Engineer: The target is a bacterial stress-response A/B barrel domain-containing protein.

Target sequence: MIRHIVLFRFKPGVSWDDPRALEAEGMAAKVGGEVPDLQEWSTGRNISTRPIAYDFAVIGLLEDEAALDRYLVHPFHQEAIRKWREISEWVIADLEE

Starting minibinder: MDEDEFMFDDPEKRERLQKVAKAAKEVVAEAKKNGGNKKFTPEQIAQIIDAVADKFEGDKEKE

In silico complex, binder last:
């Protein structure tokens, strides 16, 4: 099993007041229902005021690398990433479980 | 693999990825002790974000 974790940090000038951030969040939340390979999917915002904290995270579960590859190229996931790329940068941790 | 392999030449980005992976392993391990949850709550997601920030904040405060 692969635990897929992505942490997003807004570009300068972007906040949750930005309609693009709200749209991107909504699309990320739907990824778990749109991509069949995802066995688990959860999203959430940072609630801390710490300046070094990431702003948003998603966490998923995939059976193996083939499932991960299908997730990465899935059209809905690619559309969600396109929205996030406009407003953020991210880091990924894929962990063996 | 993803594009992260091309970023390993940047020491700052490599260190950041290692901190994220370490923090994520700790939070996931704790969640599994509470019995195979199929979803992380918004509070647990915030805990992952805080755990990563603790790794960066701790290093900063040592300066």
């Amino acid at each position: 099993m692969i635990r897929h974790i992505v942490l997003f940090r807004f570009k300068p000038g972007v906040s949750w007041d930005d309609p693009r951030a709200l749209e991107a969040e909504g699309m990320a939340a739907k990824v778990g229902g749109e991509v069949p390979d995802l066995q688990e999917w959860s999203t959430g915002r940072n609630i801390s005021t710490r300046p070094i904290a990431y702003d948003f995270a998603v966490i998923g579960l995939l059976e193996d690398e083939a499932a991960l590859d299908r997730y990465l190229v899935h059209p809905f996931h690619q559309e969600a990433i396109r929205k996030w790329r406009e407003i953020s940068e991210w880091v990924i941790a894929d962990l063996e479980e | 693999m993803d594009e992260d392999e091309f970023m390993f030449d940047d020491p700052e980005k490599r260190e950041r990825l290692q901190k994220v992976a370490k923090a994520a392993k700790e939070v996931v391990a704790e969640a599994k002790k509470n019995g195979g949850n199929k979803k992380f709550t918004p509070e647990q997601i915030a805990q992952i974000i805080d755990a990563v920030a603790d790794k960066f904040e701790g290093d900063k405060e040592k300066e």

Analyst: All structures and binding outcomes here are computed predictions, not measurements.

Engineer: In binder helix 3, Ile48 grazes target Leu7 and Ile59, while Ile49 rests against target Asn46, Ala53, Tyr54, Phe56 and Ala57. Is Ile48Gly with Ile49Glu an upgrade?

Analyst: No, a large predicted downgrade, with no reliable placement on the target. Glycine may loosen the helix, and glutamate probably suits that largely nonpolar patch poorly. The start remains the working design.

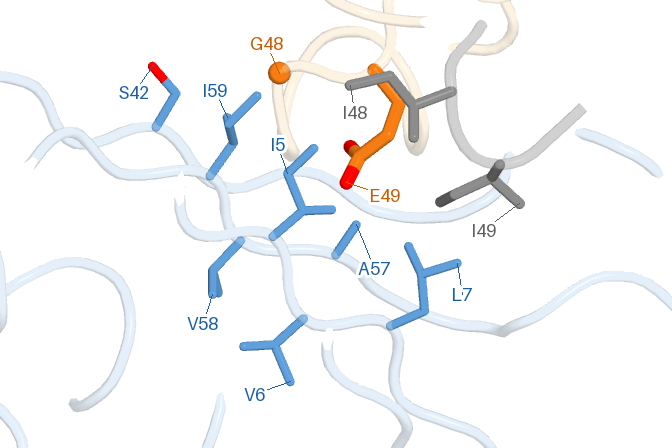
Ile48Gly and Ile49Glu overlaid on the earlier pose, with old side chains gray, new ones orange, and target residues, including Leu7, Ala57 and Ile59, blue. These views use one predicted model apiece and draw its polar contacts as dashes; a bond that most other predictions lack is treated as absent in the text.

Engineer: Binder loop residue Lys38 touches target Glu40. Does Lys38Arg, with Ile49Ser at that same patch, weaken or strengthen the grip?

Analyst: It weakens the predicted grip, and the pose is uncertain. Both polar replacements of Ile49 accompany losses, suggesting a need for hydrophobic bulk, though neither comes alone.

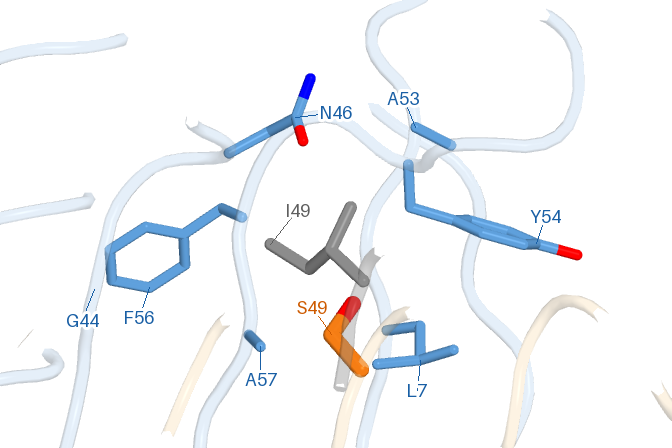
Ile49Ser near target Tyr54, Phe56 and Ala57.

Engineer: Binder Val28, in helix 2, touches target Arg3. Loop residue Phe40 meets target Arg3 and Ile59 and makes a backbone hydrogen bond to Ser42. Does Val28Ala with Phe40Asn bind more tightly or loosely?

Analyst: More loosely, the predictions say, with no dependable pose. Asparagine may be unable to replace the ring's packing.

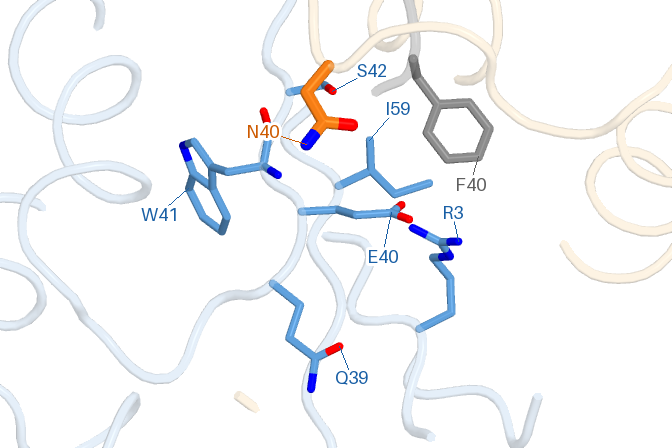
Phe40Asn overlaid on the earlier pose, near target Arg3, Ser42 and Ile59.

Engineer: In binder helix 3, Ile45 covers target Ser42, Thr43, Gly44, Ala57 and Ile59, while Val52 meets target Leu7 and Tyr54. Should we expect improvement from Ile45Tyr with Val52Phe?

Analyst: No, expect a decline. The placement is unresolved, but the rings may be too bulky to lie against the target's sheet.

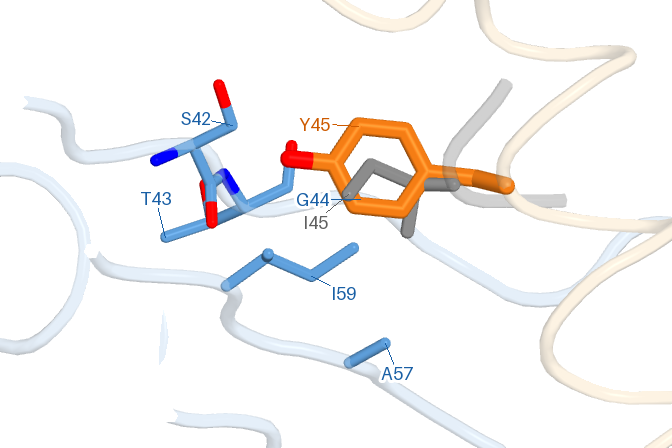
Ile45Tyr near target Ser42, Gly44 and Ile59.

Engineer: Binder loop residue Asp2 has no stable partner. Is Asp2Lys, with Val28Ala beside target Arg3, predicted to strengthen or weaken binding?

Analyst: Neither; predicted binding stays about the same, so neither edit is kept. Lys2 brushes target Leu72, and Ala28 loses steady contact. That tolerance points to Phe40Asn as the likelier cause of the earlier loss.

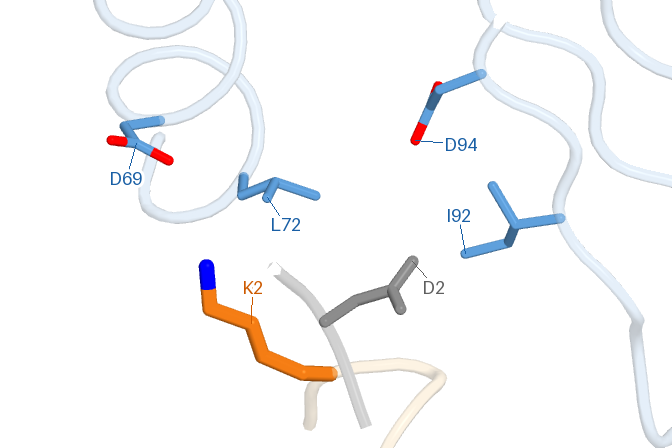
Asp2Lys near target Leu72 and Asp94.

Engineer: Should Val28Lys, again beside target Arg3, go forward with Ile45Ser, where isoleucine covers the target's sheet?

Analyst: No; the pair seems to undermine predicted binding severely, leaving no trustworthy pose. Serine probably sacrifices packing, and lysine may repel the arginine.

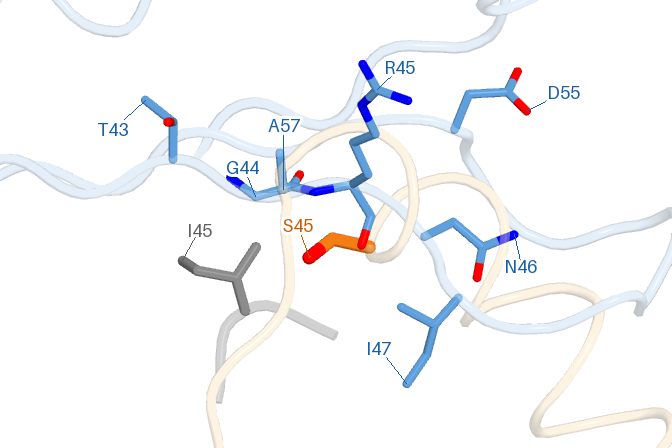
Ile45Ser overlaid on the earlier pose, near target Thr43, Gly44 and Ala57.

Engineer: Binder Asp4, in helix 1, grazes target Ile92, and binder Phe56, in helix 3, leans on target Ile52. Is Asp4Asn with Phe56Tyr an upgrade?

Analyst: No, more of a predicted sidegrade, so we keep the start. Asn4 has no lasting contact and Tyr56 only skims target Ile52. Gains elsewhere, including a salt bridge from binder Lys13 to target Glu89, may compensate.

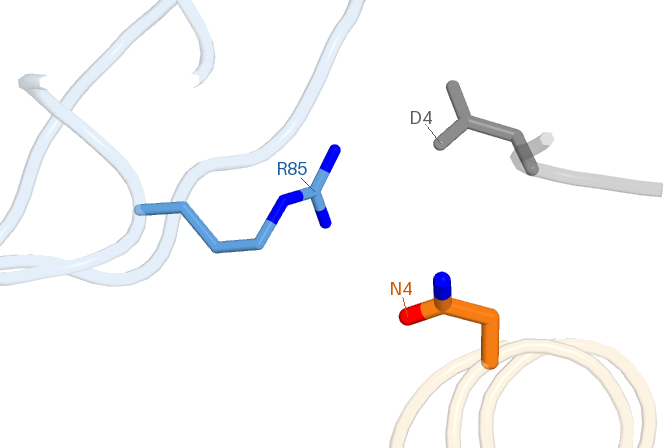
Asp4Asn near target Arg85, with the old binder overlaid on the new pose.

Engineer: Asp4 only grazes target Ile92, and its helix 1 neighbor Phe6 has no steady partner. Does Asp4Tyr with Phe6Tyr weaken or strengthen the grip?

Analyst: It greatly strengthens the predicted grip, and this becomes the working design. Tyr4 packs against target Leu72 and Ile92 and hydrogen-bonds to Asp94. Tyr6 meets target Arg85, Glu89 and Trp90. The pose shifts, and binder Glu3 gains hydrogen bonds to target His4 and His77. Rings bearing hydroxyls plausibly suit this mixed nonpolar and charged surface, though neither edit can take sole credit.

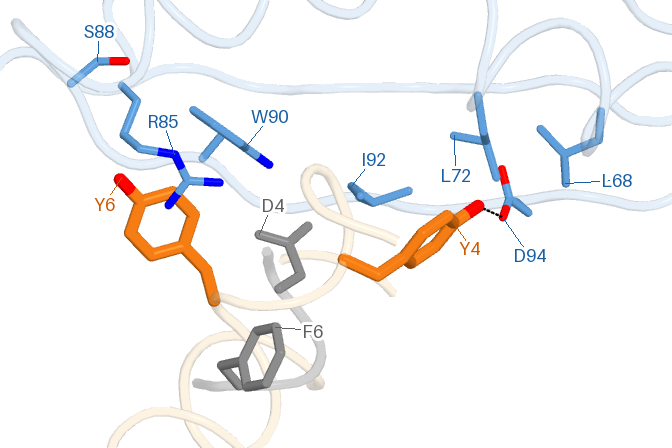
Asp4Tyr and Phe6Tyr near target Leu72, Trp90, Ile92 and Asp94, with the old binder overlaid on the new pose.

Engineer: In binder helix 3, Pro42 brushes target Thr43 and Ile48 brushes target Ile59. Does Pro42Lys with Ile48Leu bind more tightly or loosely than the working design?

Analyst: More loosely, by prediction. Lys42 hydrogen-bonds to target Thr43's backbone and Leu48 settles against target Ile59. However, helix 2 loses packing against target Ala93 and a salt bridge to Glu40, which may outweigh those gains.

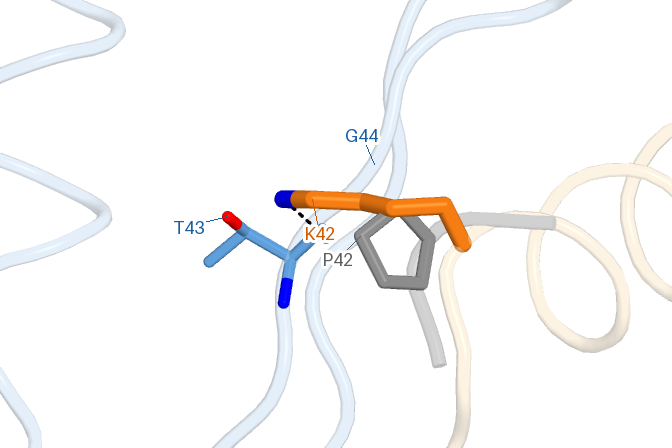
Pro42Lys beside target Thr43 and Gly44.

Engineer: Binder Tyr4 holds target Leu72, Ile92 and Asp94, while Val28 now meets target Arg3 and Ile5. Should we expect improvement from Tyr4Asp with Val28Ile?

Analyst: No, expect a steep decline. Asp4 disengages and the pose shifts, whereas Ile28 keeps valine's partners. Losing the tyrosine is therefore the likelier cause.

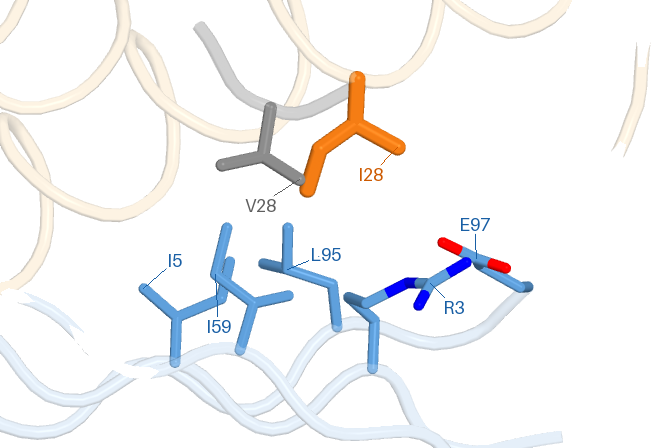
Val28Ile near target Arg3 and Ile5.

Engineer: Binder Leu17, in helix 2, rests on target Val91, and Ala46, in helix 3, on target Ile47. Is Leu17Thr with Ala46Leu predicted to strengthen or weaken binding?

Analyst: Predicted to weaken it. Leu46 adds contact with target Asn46, but Thr17 only skims target Val91 and Ile92, and helix 2 loses target Ala93. Shorter, polar threonine may cover this hydrophobic strand poorly, though Leu46 could contribute.

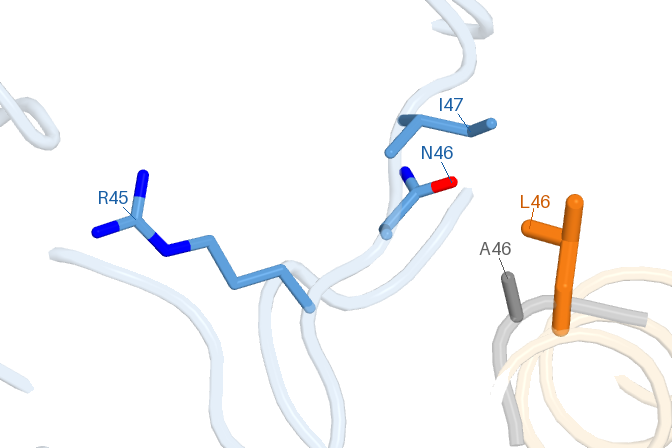
Ala46Leu beside target Asn46 and Ile47.

Engineer: In binder helix 1, Tyr6 lies against target Arg85, Glu89 and Trp90, and Met7 grazes target Ile92. Should Tyr6Ala with Met7Phe go forward?

Analyst: No; it seems to undermine predicted binding badly. Phe7 reaches target Val91, but Ala6 loses contact, and binder Glu3 lets go of target Ile81 and its hydrogen bond to Trp90. A ring next door apparently cannot replace Tyr6.

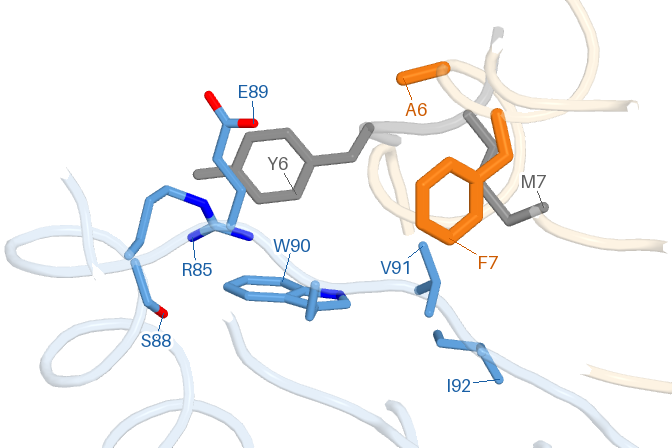
Tyr6Ala and Met7Phe near target Arg85, Trp90 and Val91.

Engineer: Binder Asp2 now makes a backbone hydrogen bond to target Arg85, and Val28 touches target Arg3 and Ile5. Is Asp2Phe with Val28Leu an upgrade?

Analyst: No, a large predicted downgrade. Phe2 finds no stable partner, Leu28 loses target Ile5, and binder Glu3 loses its bond to target His77. Position 2, tolerant earlier, may matter now that it engages the target, but leucine's shape could also be responsible.

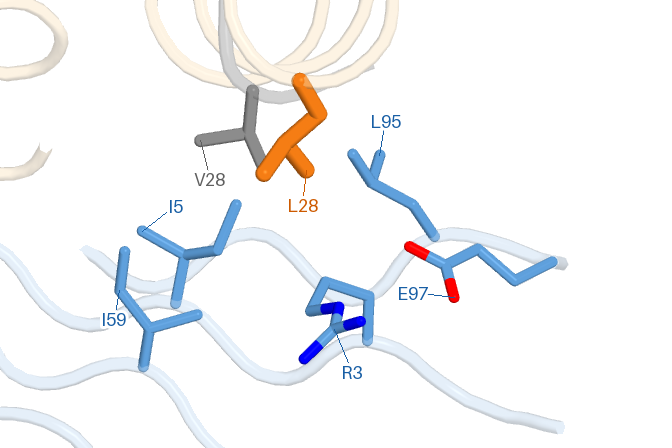
Val28Leu near target Arg3 and Ile5.

Engineer: Binder Ala29, in helix 2, brushes target Leu95, and binder Phe56 now lacks a steady contact. Does Ala29Ser with Phe56Val weaken or strengthen the grip?

Analyst: It strengthens the modelled grip, and both edits join the working design. Ser29 still only brushes target Leu95, while Val56 nestles against target Ile52. Binder Tyr6 gains packing on target Val91 and a hydrogen bond to Ile92's backbone. Compact valine may fit the target's loop better, although the edits are not separated.

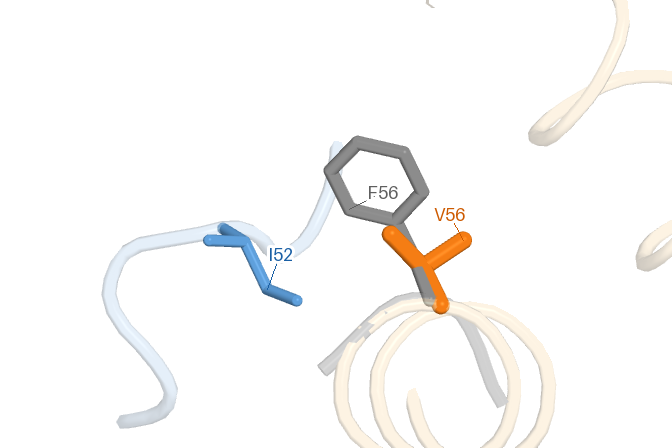
Phe56Val beside target Ile52.

Engineer: Binder Leu17 rests on target Val91, and Pro42 grazes target Thr43. Does Leu17Arg with Pro42Ser bind more tightly or loosely?

Analyst: Neither; this variant is predicted to bind about as well and is not kept. Arg17 retains target Val91, adding a salt bridge to Glu89 and a hydrogen bond to Trp90's backbone. Ser42 skims target Thr43 and Gly44. Arginine's long stem may supply packing that threonine cannot, but the contacts don't explain why the extra bonds bring no gain.

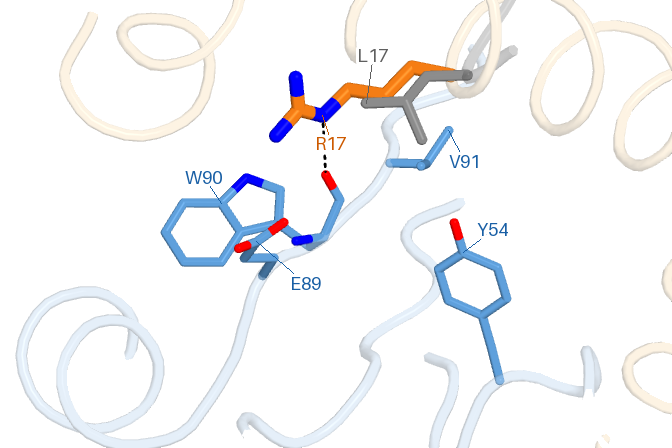
Leu17Arg near target Glu89, Trp90 and Val91.

Engineer: Binder Lys25, in helix 2, lies across target Ala93 and Leu95 and hydrogen-bonds to Asp94's backbone. Ile45 still covers target Ser42 through Gly44, Ala57 and Ile59. Should Lys25Tyr with Ile45Leu go forward?

Analyst: No; it seems to undermine predicted binding. Tyr25 keeps only target Leu95, and Leu45 loses target Ala57. Lysine's flexible reach and isoleucine's branching may both matter.

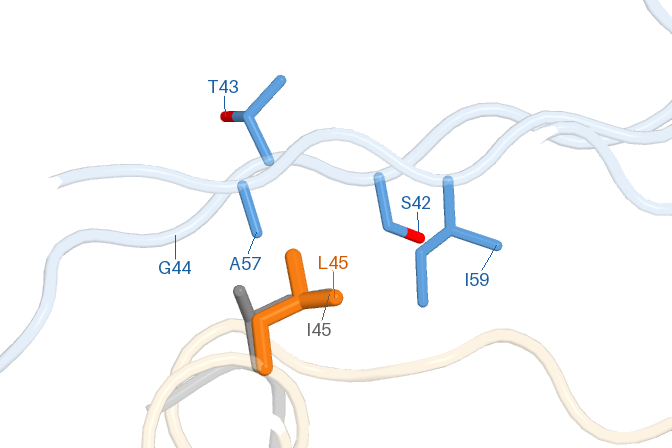
Ile45Leu near target Gly44, Ala57 and Ile59.

Engineer: Which design comes out best?

Analyst: The one carrying Asp4Tyr, Phe6Tyr, Ala29Ser and Phe56Val. It is predicted to bind far better than the start, with a confidently modelled interface.

Final sequence: MDEYEYMFDDPEKRERLQKVAKAAKEVVSEAKKNGGNKKFTPEQIAQIIDAVADKVEGDKEKE

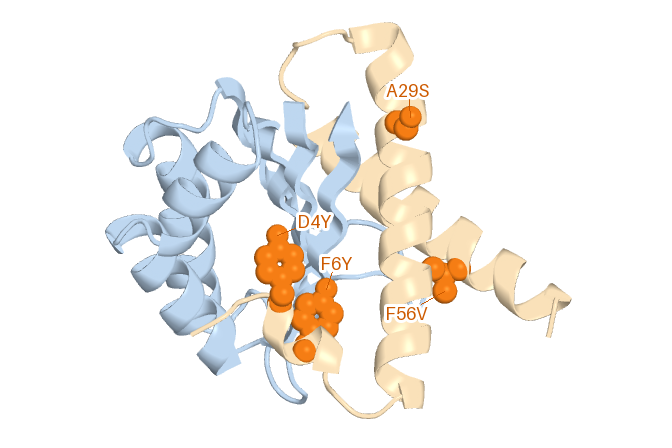
The final complex, with the target pale blue, the binder pale orange and the changed side chains as orange spheres.

Engineer: What does this target want from a binder?

Analyst: The predictions favor tyrosines at binder positions 4 and 6, combining packing and hydrogen bonds along the target strand from Trp90 to Asp94. They favor hydrophobic Phe40, Ile45 and Ile49 against the target's sheet, and compact Val56 beside target Ile52. Binder helix 2 appears best served by a side chain long enough to cover target Val91 at position 17, lysine at 25 and valine at 28. Binder Asp50, Asp54 and Glu57 pair with target Arg50, though no variant tests them.

Because the edits come in pairs, individual preferences are inferences. The predictions argue against removing either tyrosine, making positions 40, 45 or 49 polar, crowding the sheet with rings at 45 and 52, or gaining a local contact at the cost of helix 2's packing.